# Nanobody mutations at a strand and helix surface of YbgC

The binder covers a patch of YbgC, the Tol-Pal system-associated acyl-CoA thioesterase from the Bacteroidota/Chlorobiota group, where an N-terminal strand, the end of an internal helix and the C-terminal helix lie together. It is a nanobody of 112 residues. All structures and outcomes here are computed, and none has been measured in an experiment.

Target sequence: MFPDSNPLLTFTYQLRSRYSETDKMGYVYYGRYLEYFEVARTEMIRQAGFSYRDLEESGIMLPVIHSEIQYKQPIFYDERMDIRVLLFDTPSVRLNTYYEIRTEEGKKLHTLGRVTLVFTSTETRRPVRAPESFLTGILRLT

Starting nanobody: EVQLVESGGGLVQAGGSLRLSCVASGIIVSKNNMAWYRQPPGNERDWVATINRVHPNYADSVKGRFTVSRDNAKNTLYLQMNSLEPEDTATYYCWDNNNAIWGQGTLVTVSS

Predicted complex (target, then binder):
């Protein structure tokens, strides 16, 4: 799932799972993991000095085209999760994001993820390159 | 092991200023993605400011009033808070994003 190289960027967002996010098996419902990835990614971009709204105002959307998740161990409610967002390449037409969810201060691995997004013109509906301002903002987080 | 120790919190009147410090050990502050968060009473922790290498970034609510900086010789992260408002009352935390480590926090109370 992950590239063999070292990541260019690692960003960690902490989130506590909630009872409402668990299913009848007592685990966080598997669909919630994509939401956790999205929240962490959005916060990474915000702290880079940019936002999804800034992209939209510039005529660019960022749809997801692929996702993969490996569920190593279940997460229960009220667990403090370290959601790591990793980039292994500089964004271009694609934003290739990778995720780890860990508990116990990073010692226990629960989930691996991959989400691929594509910078897309809202006008033409065709792929475009990431704006230079976005690239500059992300690289500042290195 | 990484350790972050905040100081400089206290009681201040609205319109006043405070400077918070975060002394780090086990890391080199200039090499890590460092941040300040705050937790208002009864609320979740909110992002305040981030500093990586050269470029700081701020939450909209503090832009123009707060400045994040560091002293590499002292391995210390700072948050200069000016024009404080009662809404700035919170426990302020230093955060090392690379290691996912919090400091213990320092309380700031802004009275009207």
């Amino acid at each position: 799932m992950f590239p063999d190289s070292n990541p260019l960027l690692t960003f960690t967002y902490q989130l506590r799972s909630r009872y409402s996010e668990t299913d009848k098996m007592g685990y966080v419902y598997y669909g919630r993991y994509l939401e956790y990835f999205e929240v962490a990614r959005t916060e990474m971009i915000r702290q880079a000095g940019f936002s999804y709204r800034d992209l939209e105002e510039s005529g660019i959307m960022l749809p997801v085209i692929h996702s993969e998740i490996q569920y190593k161990q279940p997460i229960f409610y009220d667990e403090r999760m370290d959601i790591r967002v990793l980039l292994f390449d500089t964004p271009s037409v694609r934003l290739n994001t990778y995720y780890e969810i860990r508990t116990e201060e990073g010692k226990k691995l629960h989930t691996l993820g991959r989400v691929t997004l594509v910078f897309t013109s809202t006008e033409t509906r065709r792929p475009v390159r990431a704006p230079e301002s976005f690239l500059t903002g992300i690289l500042r987080l290195t | 092991e990484v350790q972050l120790v905040e100081s400089g919190g206290g009681l201040v009147q609205a319109g006043g200023s405070l400077r918070l410090s975060c002394v780090a050990s086990g890391i080199i502050v200039s090499k890590n993605n460092m941040a300040w968060y705050r937790q208002p009473p009864g609320n979740e922790r909110d992002w305040v400011a981030t500093i990586n290498r050269v470029h700081p970034n701020y939450a909209d609510s503090v832009k123009g009033r707060f400045t994040v900086s560091r002293d590499n010789a002292k391995n210390t992260l700072y948050l200069q808070m000016n024009s404080l408002e009662p809404e700035d009352t919170a426990t302020y935390y230093c955060w090392d994003n690379n290691n996912a480590i919090w400091g213990q926090g320092t309380l700031v109370t802004v009275s009207s």

Numbering runs sequentially along each chain, without an antibody scheme. Each round mutates the baseline, meaning the best design so far, and is compared with it.

## CDR2 at the helix ends

Round 1 mutates R to W at position 53 in CDR2, where the arginine hydrogen-bonds to the target's terminal residue, T142. Predicted affinity is much lower, and the variant cannot be placed reliably. A bulky indole is probably a poor substitute for a flexible, positively charged side chain at this polar chain end.

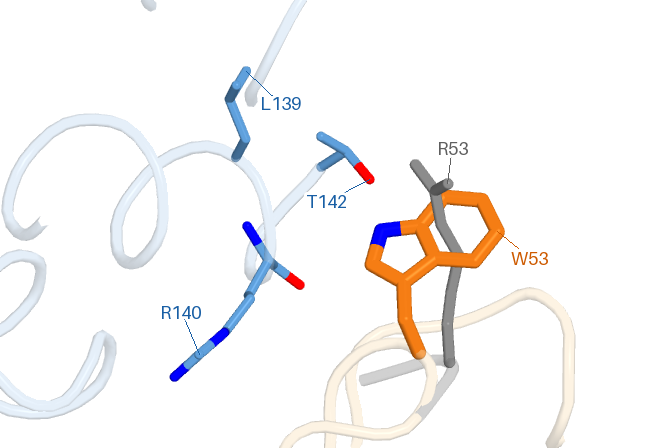
R to W at position 53, overlaid on the earlier pose, with the old side chain gray, the new one orange and target L139, R140 and T142 blue. Here and below, any dashes link polar atoms that lie close in one sampled model; the description keeps to bonds found in a majority of the models.

Round 2 changes N to L at position 57, whose amide hydrogen-bonds to the backbone of target Q47. The result is much lower predicted affinity, with no dependable pose. Leucine is similar in size but its side chain cannot make that bond, which likely explains the loss.

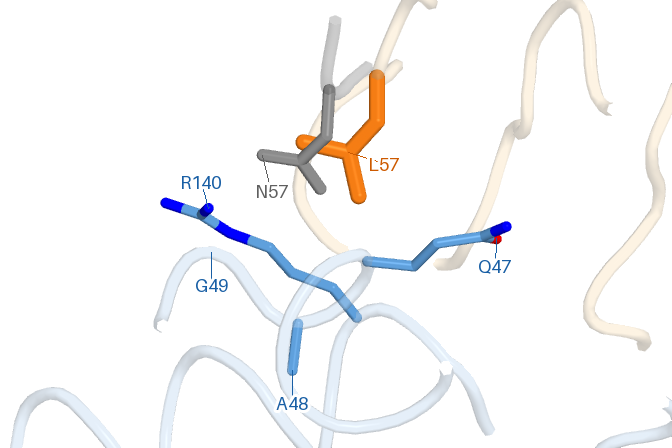
N to L at position 57, with target Q47, A48, G49 and R140.

## CDR3 and CDR1 around the strand

In CDR3, N97 rests against target F11 and T12 and hydrogen-bonds with T12 through both backbone and side chain. Round 3 mutates N to Y at position 97, and predicted affinity is far lower. The binding geometry becomes uncertain. A large ring presumably cannot reproduce the short amide's fit against the strand.

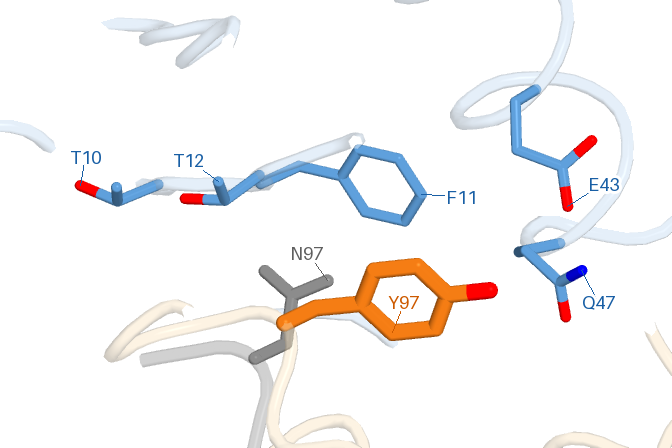
N to Y at position 97, with target T10, F11, T12, E43 and Q47.

Round 4 combines N to S at position 33, N to V at position 57 and N to D at position 97. N33, in CDR1, only grazes target F11 and L141, while the other two bond to the target backbone at Q47 and T12. Predicted affinity is much lower, and no clear pose emerges. Removing two side-chain donors to the backbone is a plausible cause, though the mutations cannot be judged separately.

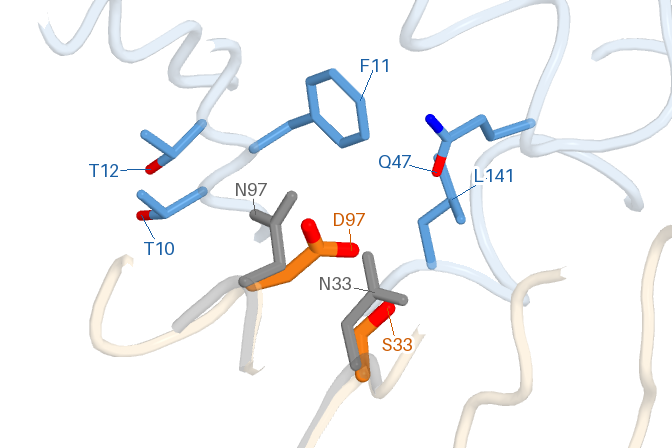
N to D at position 97 and N to S at position 33, overlaid on the earlier pose, with target T10, F11, T12, Q47 and L141.

Round 5 mutates N to L at position 33, again replacing the asparagine that brushes target F11 and L141. Predicted affinity is much higher, and L33 enters the baseline. The leucine sits against target L141, suggesting that it covers a hydrophobic spot the amide serves poorly. Elsewhere, binder N97 gains a hydrogen bond to the backbone of target T10, and binder N52 stops packing against target R140 and L141.

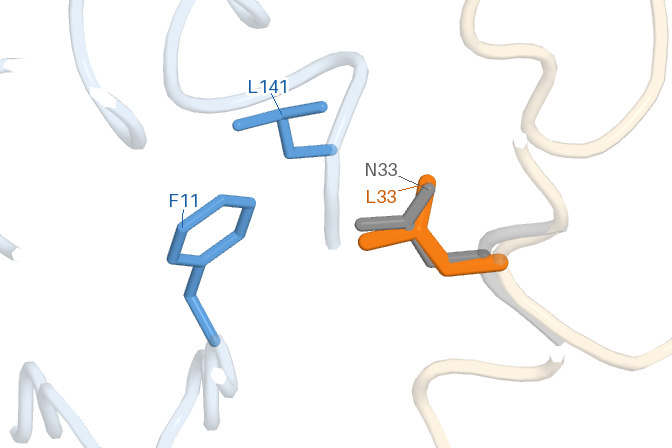
N to L at position 33, with target F11 and L141.

## The loops facing the target's C-terminus

Round 6 brings I to T at position 28, N to G at position 52 and H to F at position 55. I28, in CDR1, has no lasting target contact. In CDR2, N52 bonds to the backbone of target R140 and T142, and H55 both bonds to and lies against target R140. Predicted affinity is higher, so all three are carried forward.

T28 stays out of contact, G52 only skims the target, and F55 keeps the packing on target R140 without the hydrogen bond. Binder R53 now lies against target T142 and pairs with it backbone to backbone. Glycine may make room for this closer approach, but no single mutation can take the credit.

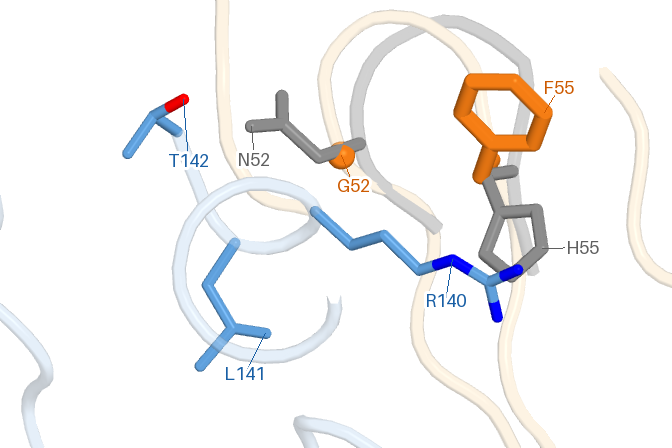
N to G at position 52 and H to F at position 55, with target R140, L141 and T142.

Round 7 changes V to S at position 54, a CDR2 residue with no steady partner on the target. This gives higher predicted affinity, and S54 joins the baseline. Its faint contact with target R140 hardly explains the gain. A polar residue may simply suit this loop position better than valine.

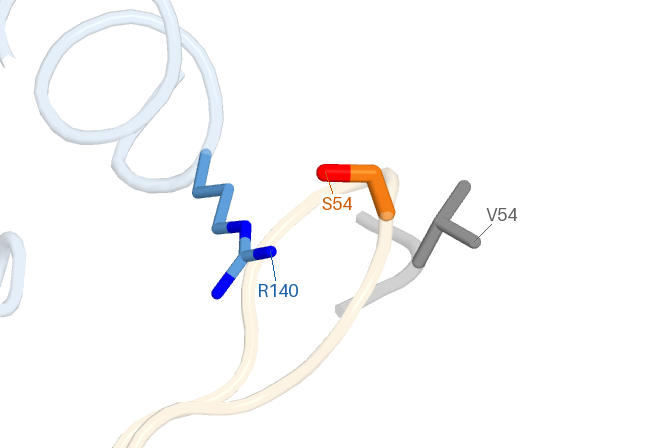
V to S at position 54, with target R140.

Round 8 mutates L to S at position 33, where leucine packs against target L141. Predicted affinity is far lower. Serine scarcely reaches L141, and new packing between binder W102 and target Q14 does not compensate. With round 5, this suggests that position 33 needs a nonpolar side chain of sufficient reach.

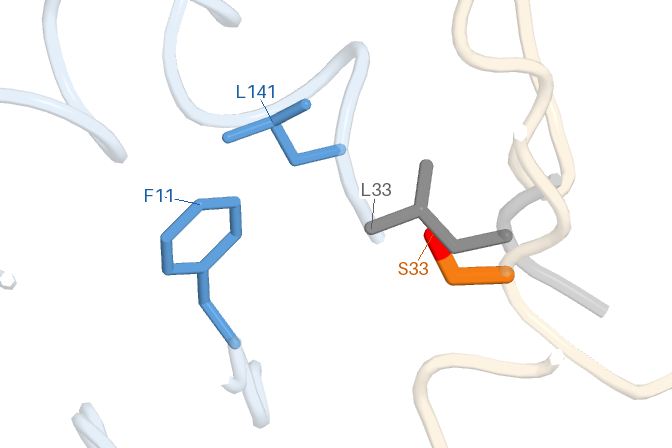
L to S at position 33, with target F11 and L141.

## CDR2 and its neighbours

Round 9 combines R to N at position 53, N to F at position 57 and W to Y at position 95. In the baseline, R53 holds target T142, N57 bonds to the backbone of target Q47 and A48, and W95 in CDR3 covers target T12 and Q14. Predicted affinity is much lower, and the complex has no trustworthy arrangement. Losing the amide at position 57 would fit round 2, but any of the three could contribute.

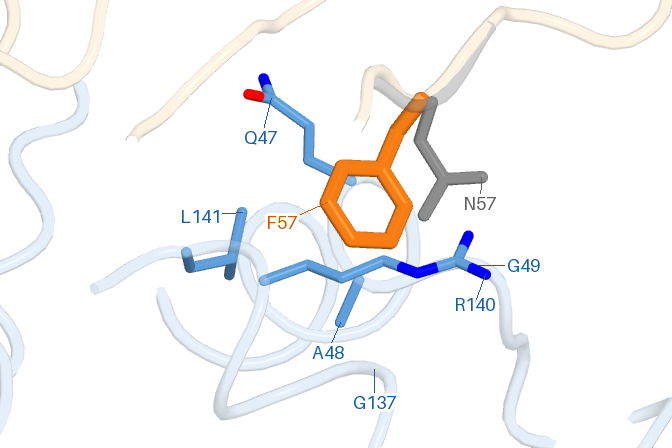
N to F at position 57, overlaid on the earlier pose, with target Q47, A48, G49, G137, R140 and L141.

Round 10 mutates G to P at position 52, where glycine lightly touches target R140 and T142. The variant has much lower predicted affinity. Proline packs against R140, but binder R53 loses its backbone bond and packing with T142, and binder N57 loses its bond to target A48. The rigid ring probably reshapes CDR2 at the expense of these contacts.

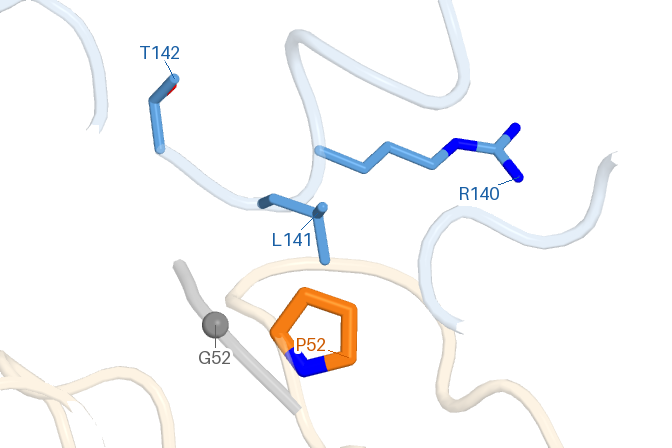
G to P at position 52, with target R140, L141 and T142.

Binder S54 makes only glancing contact with target R140, and round 11 changes S to P at position 54. Predicted affinity is far lower. Proline packs against R140, so the contacts do not account for the drop. Its restricted backbone and missing amide hydrogen may strain the loop.

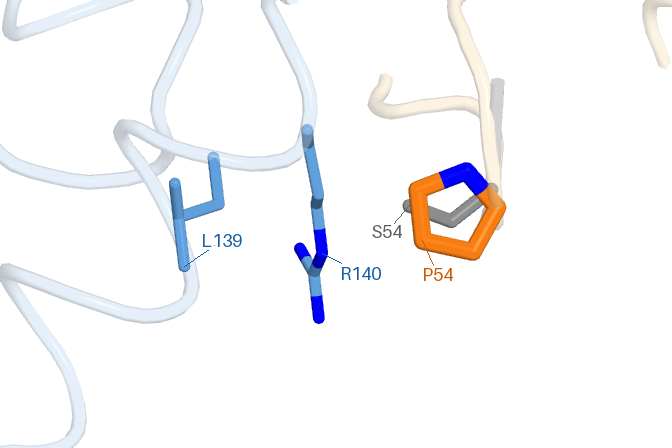
S to P at position 54, with target L139 and R140.

Round 12 mutates P to V at position 56, another CDR2 residue that just reaches target R140. Predicted affinity is much lower, and valine keeps no regular contact. Binder R53 trades its packing and backbone pairing with target T142 for a side-chain bond to that residue's backbone. Binder F55 gains packing on target L141, and binder W102 replaces W95 in packing against target Q14. These scattered shifts suggest that proline helps set the loop's shape.

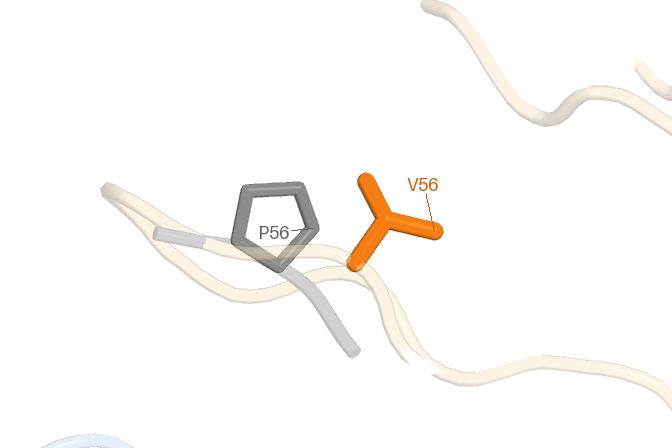
P to V at position 56, with no target residue close enough to draw.

Round 13 combines V to I at position 29, N to R at position 32 and S to Q at position 54. The two CDR1 residues have no persistent target contact, and S54 grazes target R140. Predicted affinity is essentially unchanged, and the baseline stays. None of the new residues engages the target steadily, which probably explains the tolerance, although opposing effects could cancel.

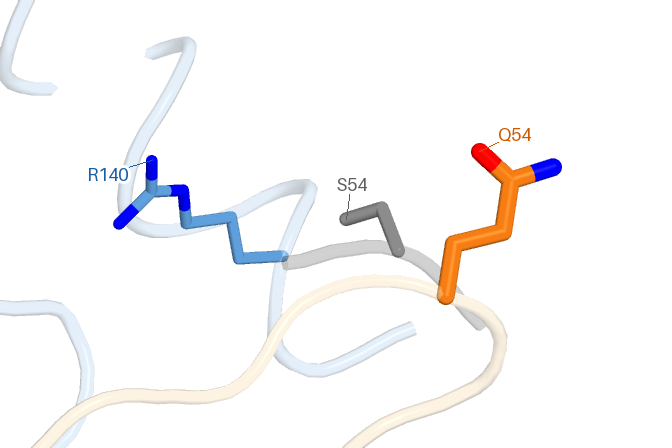
S to Q at position 54, with target R140.

Round 14 changes R to Y at position 53, where arginine lies against target T142 and shares a backbone hydrogen bond with it. Predicted affinity is much lower, with no convincing placement of the nanobody. Tyrosine could in principle keep a backbone bond, so the arginine side chain itself seems to matter, perhaps through its charge or flexible length.

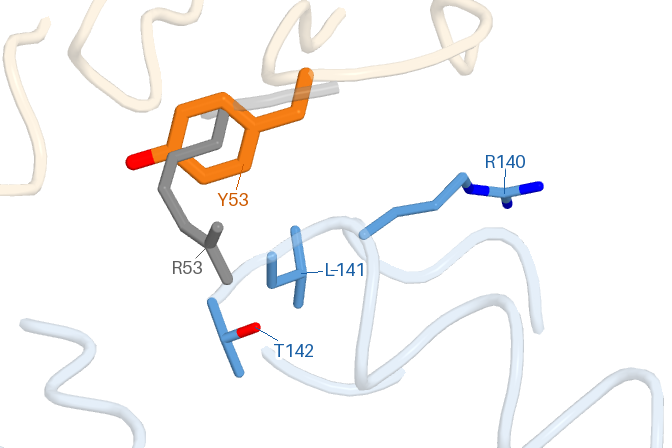
R to Y at position 53, with target R140, L141 and T142.

Round 15 mutates T to Q at position 50 in CDR2, where threonine hydrogen-bonds to target Q47. Predicted affinity is far lower. Glutamine bonds to the backbone of Q47 instead. The longer side chain likely fits poorly where a short hydroxyl meets the target's amide.

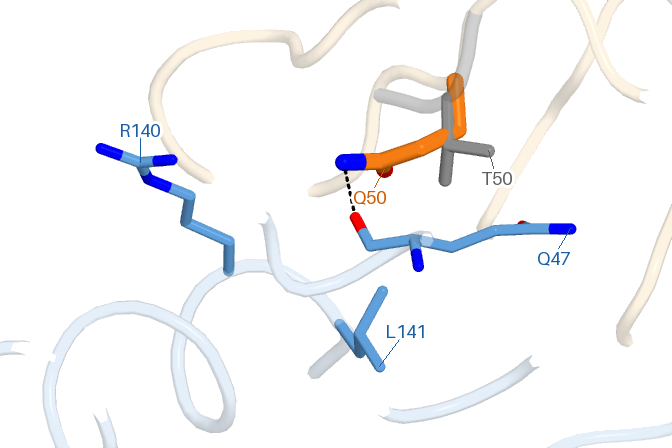
T to Q at position 50, with target Q47, R140 and L141.

## The whole interface

The best design is the baseline from round 7: EVQLVESGGGLVQAGGSLRLSCVASGITVSKNLMAWYRQPPGNERDWVATIGRSFPNYADSVKGRFTVSRDNAKNTLYLQMNSLEPEDTATYYCWDNNNAIWGQGTLVTVSS

It carries T28, L33, G52, S54 and F55 in place of the starting residues. Its predicted affinity is much higher than that of the starting nanobody, and its interface is modelled with confidence.

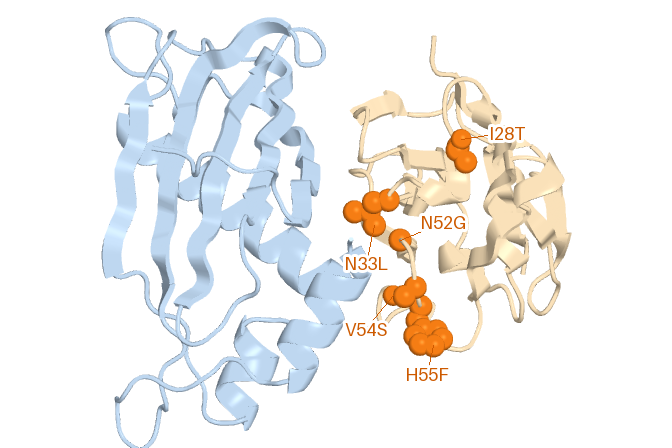
The final complex, with the target pale blue, the binder pale orange and side chains that differ from the start as orange spheres.

## What the target favors

At the target's C-terminus, the predictions favor a hydrophobic leucine at binder position 33 against L141, and arginine at binder position 53 against T142. Binder G52 and F55, the latter lying on target R140, are favored as part of a group with T28.

At the internal helix, short polar side chains are preferred: binder T50 bonds to target Q47, and binder N57 to the backbone of target Q47 and A48. Framework Y37 also bonds to target Q47, and framework W47 covers target R46 and Q47, though neither is varied here.

Along the strand, the predictions favor a small amide at binder position 97, which bonds to the backbone of target T10 and T12 and rests on F11. Binder W95 covers target T12 and Q14, and binder W102 bonds to Q14, but neither is tested alone.

The predictions argue against aromatic replacements at binder positions 53 and 97, nonpolar ones at 57, small polar ones at 33 and glutamine at 50. Within CDR2, they favor a polar residue at 54, keeping proline at 56, and avoiding proline at 52 and 54, even though it adds packing there.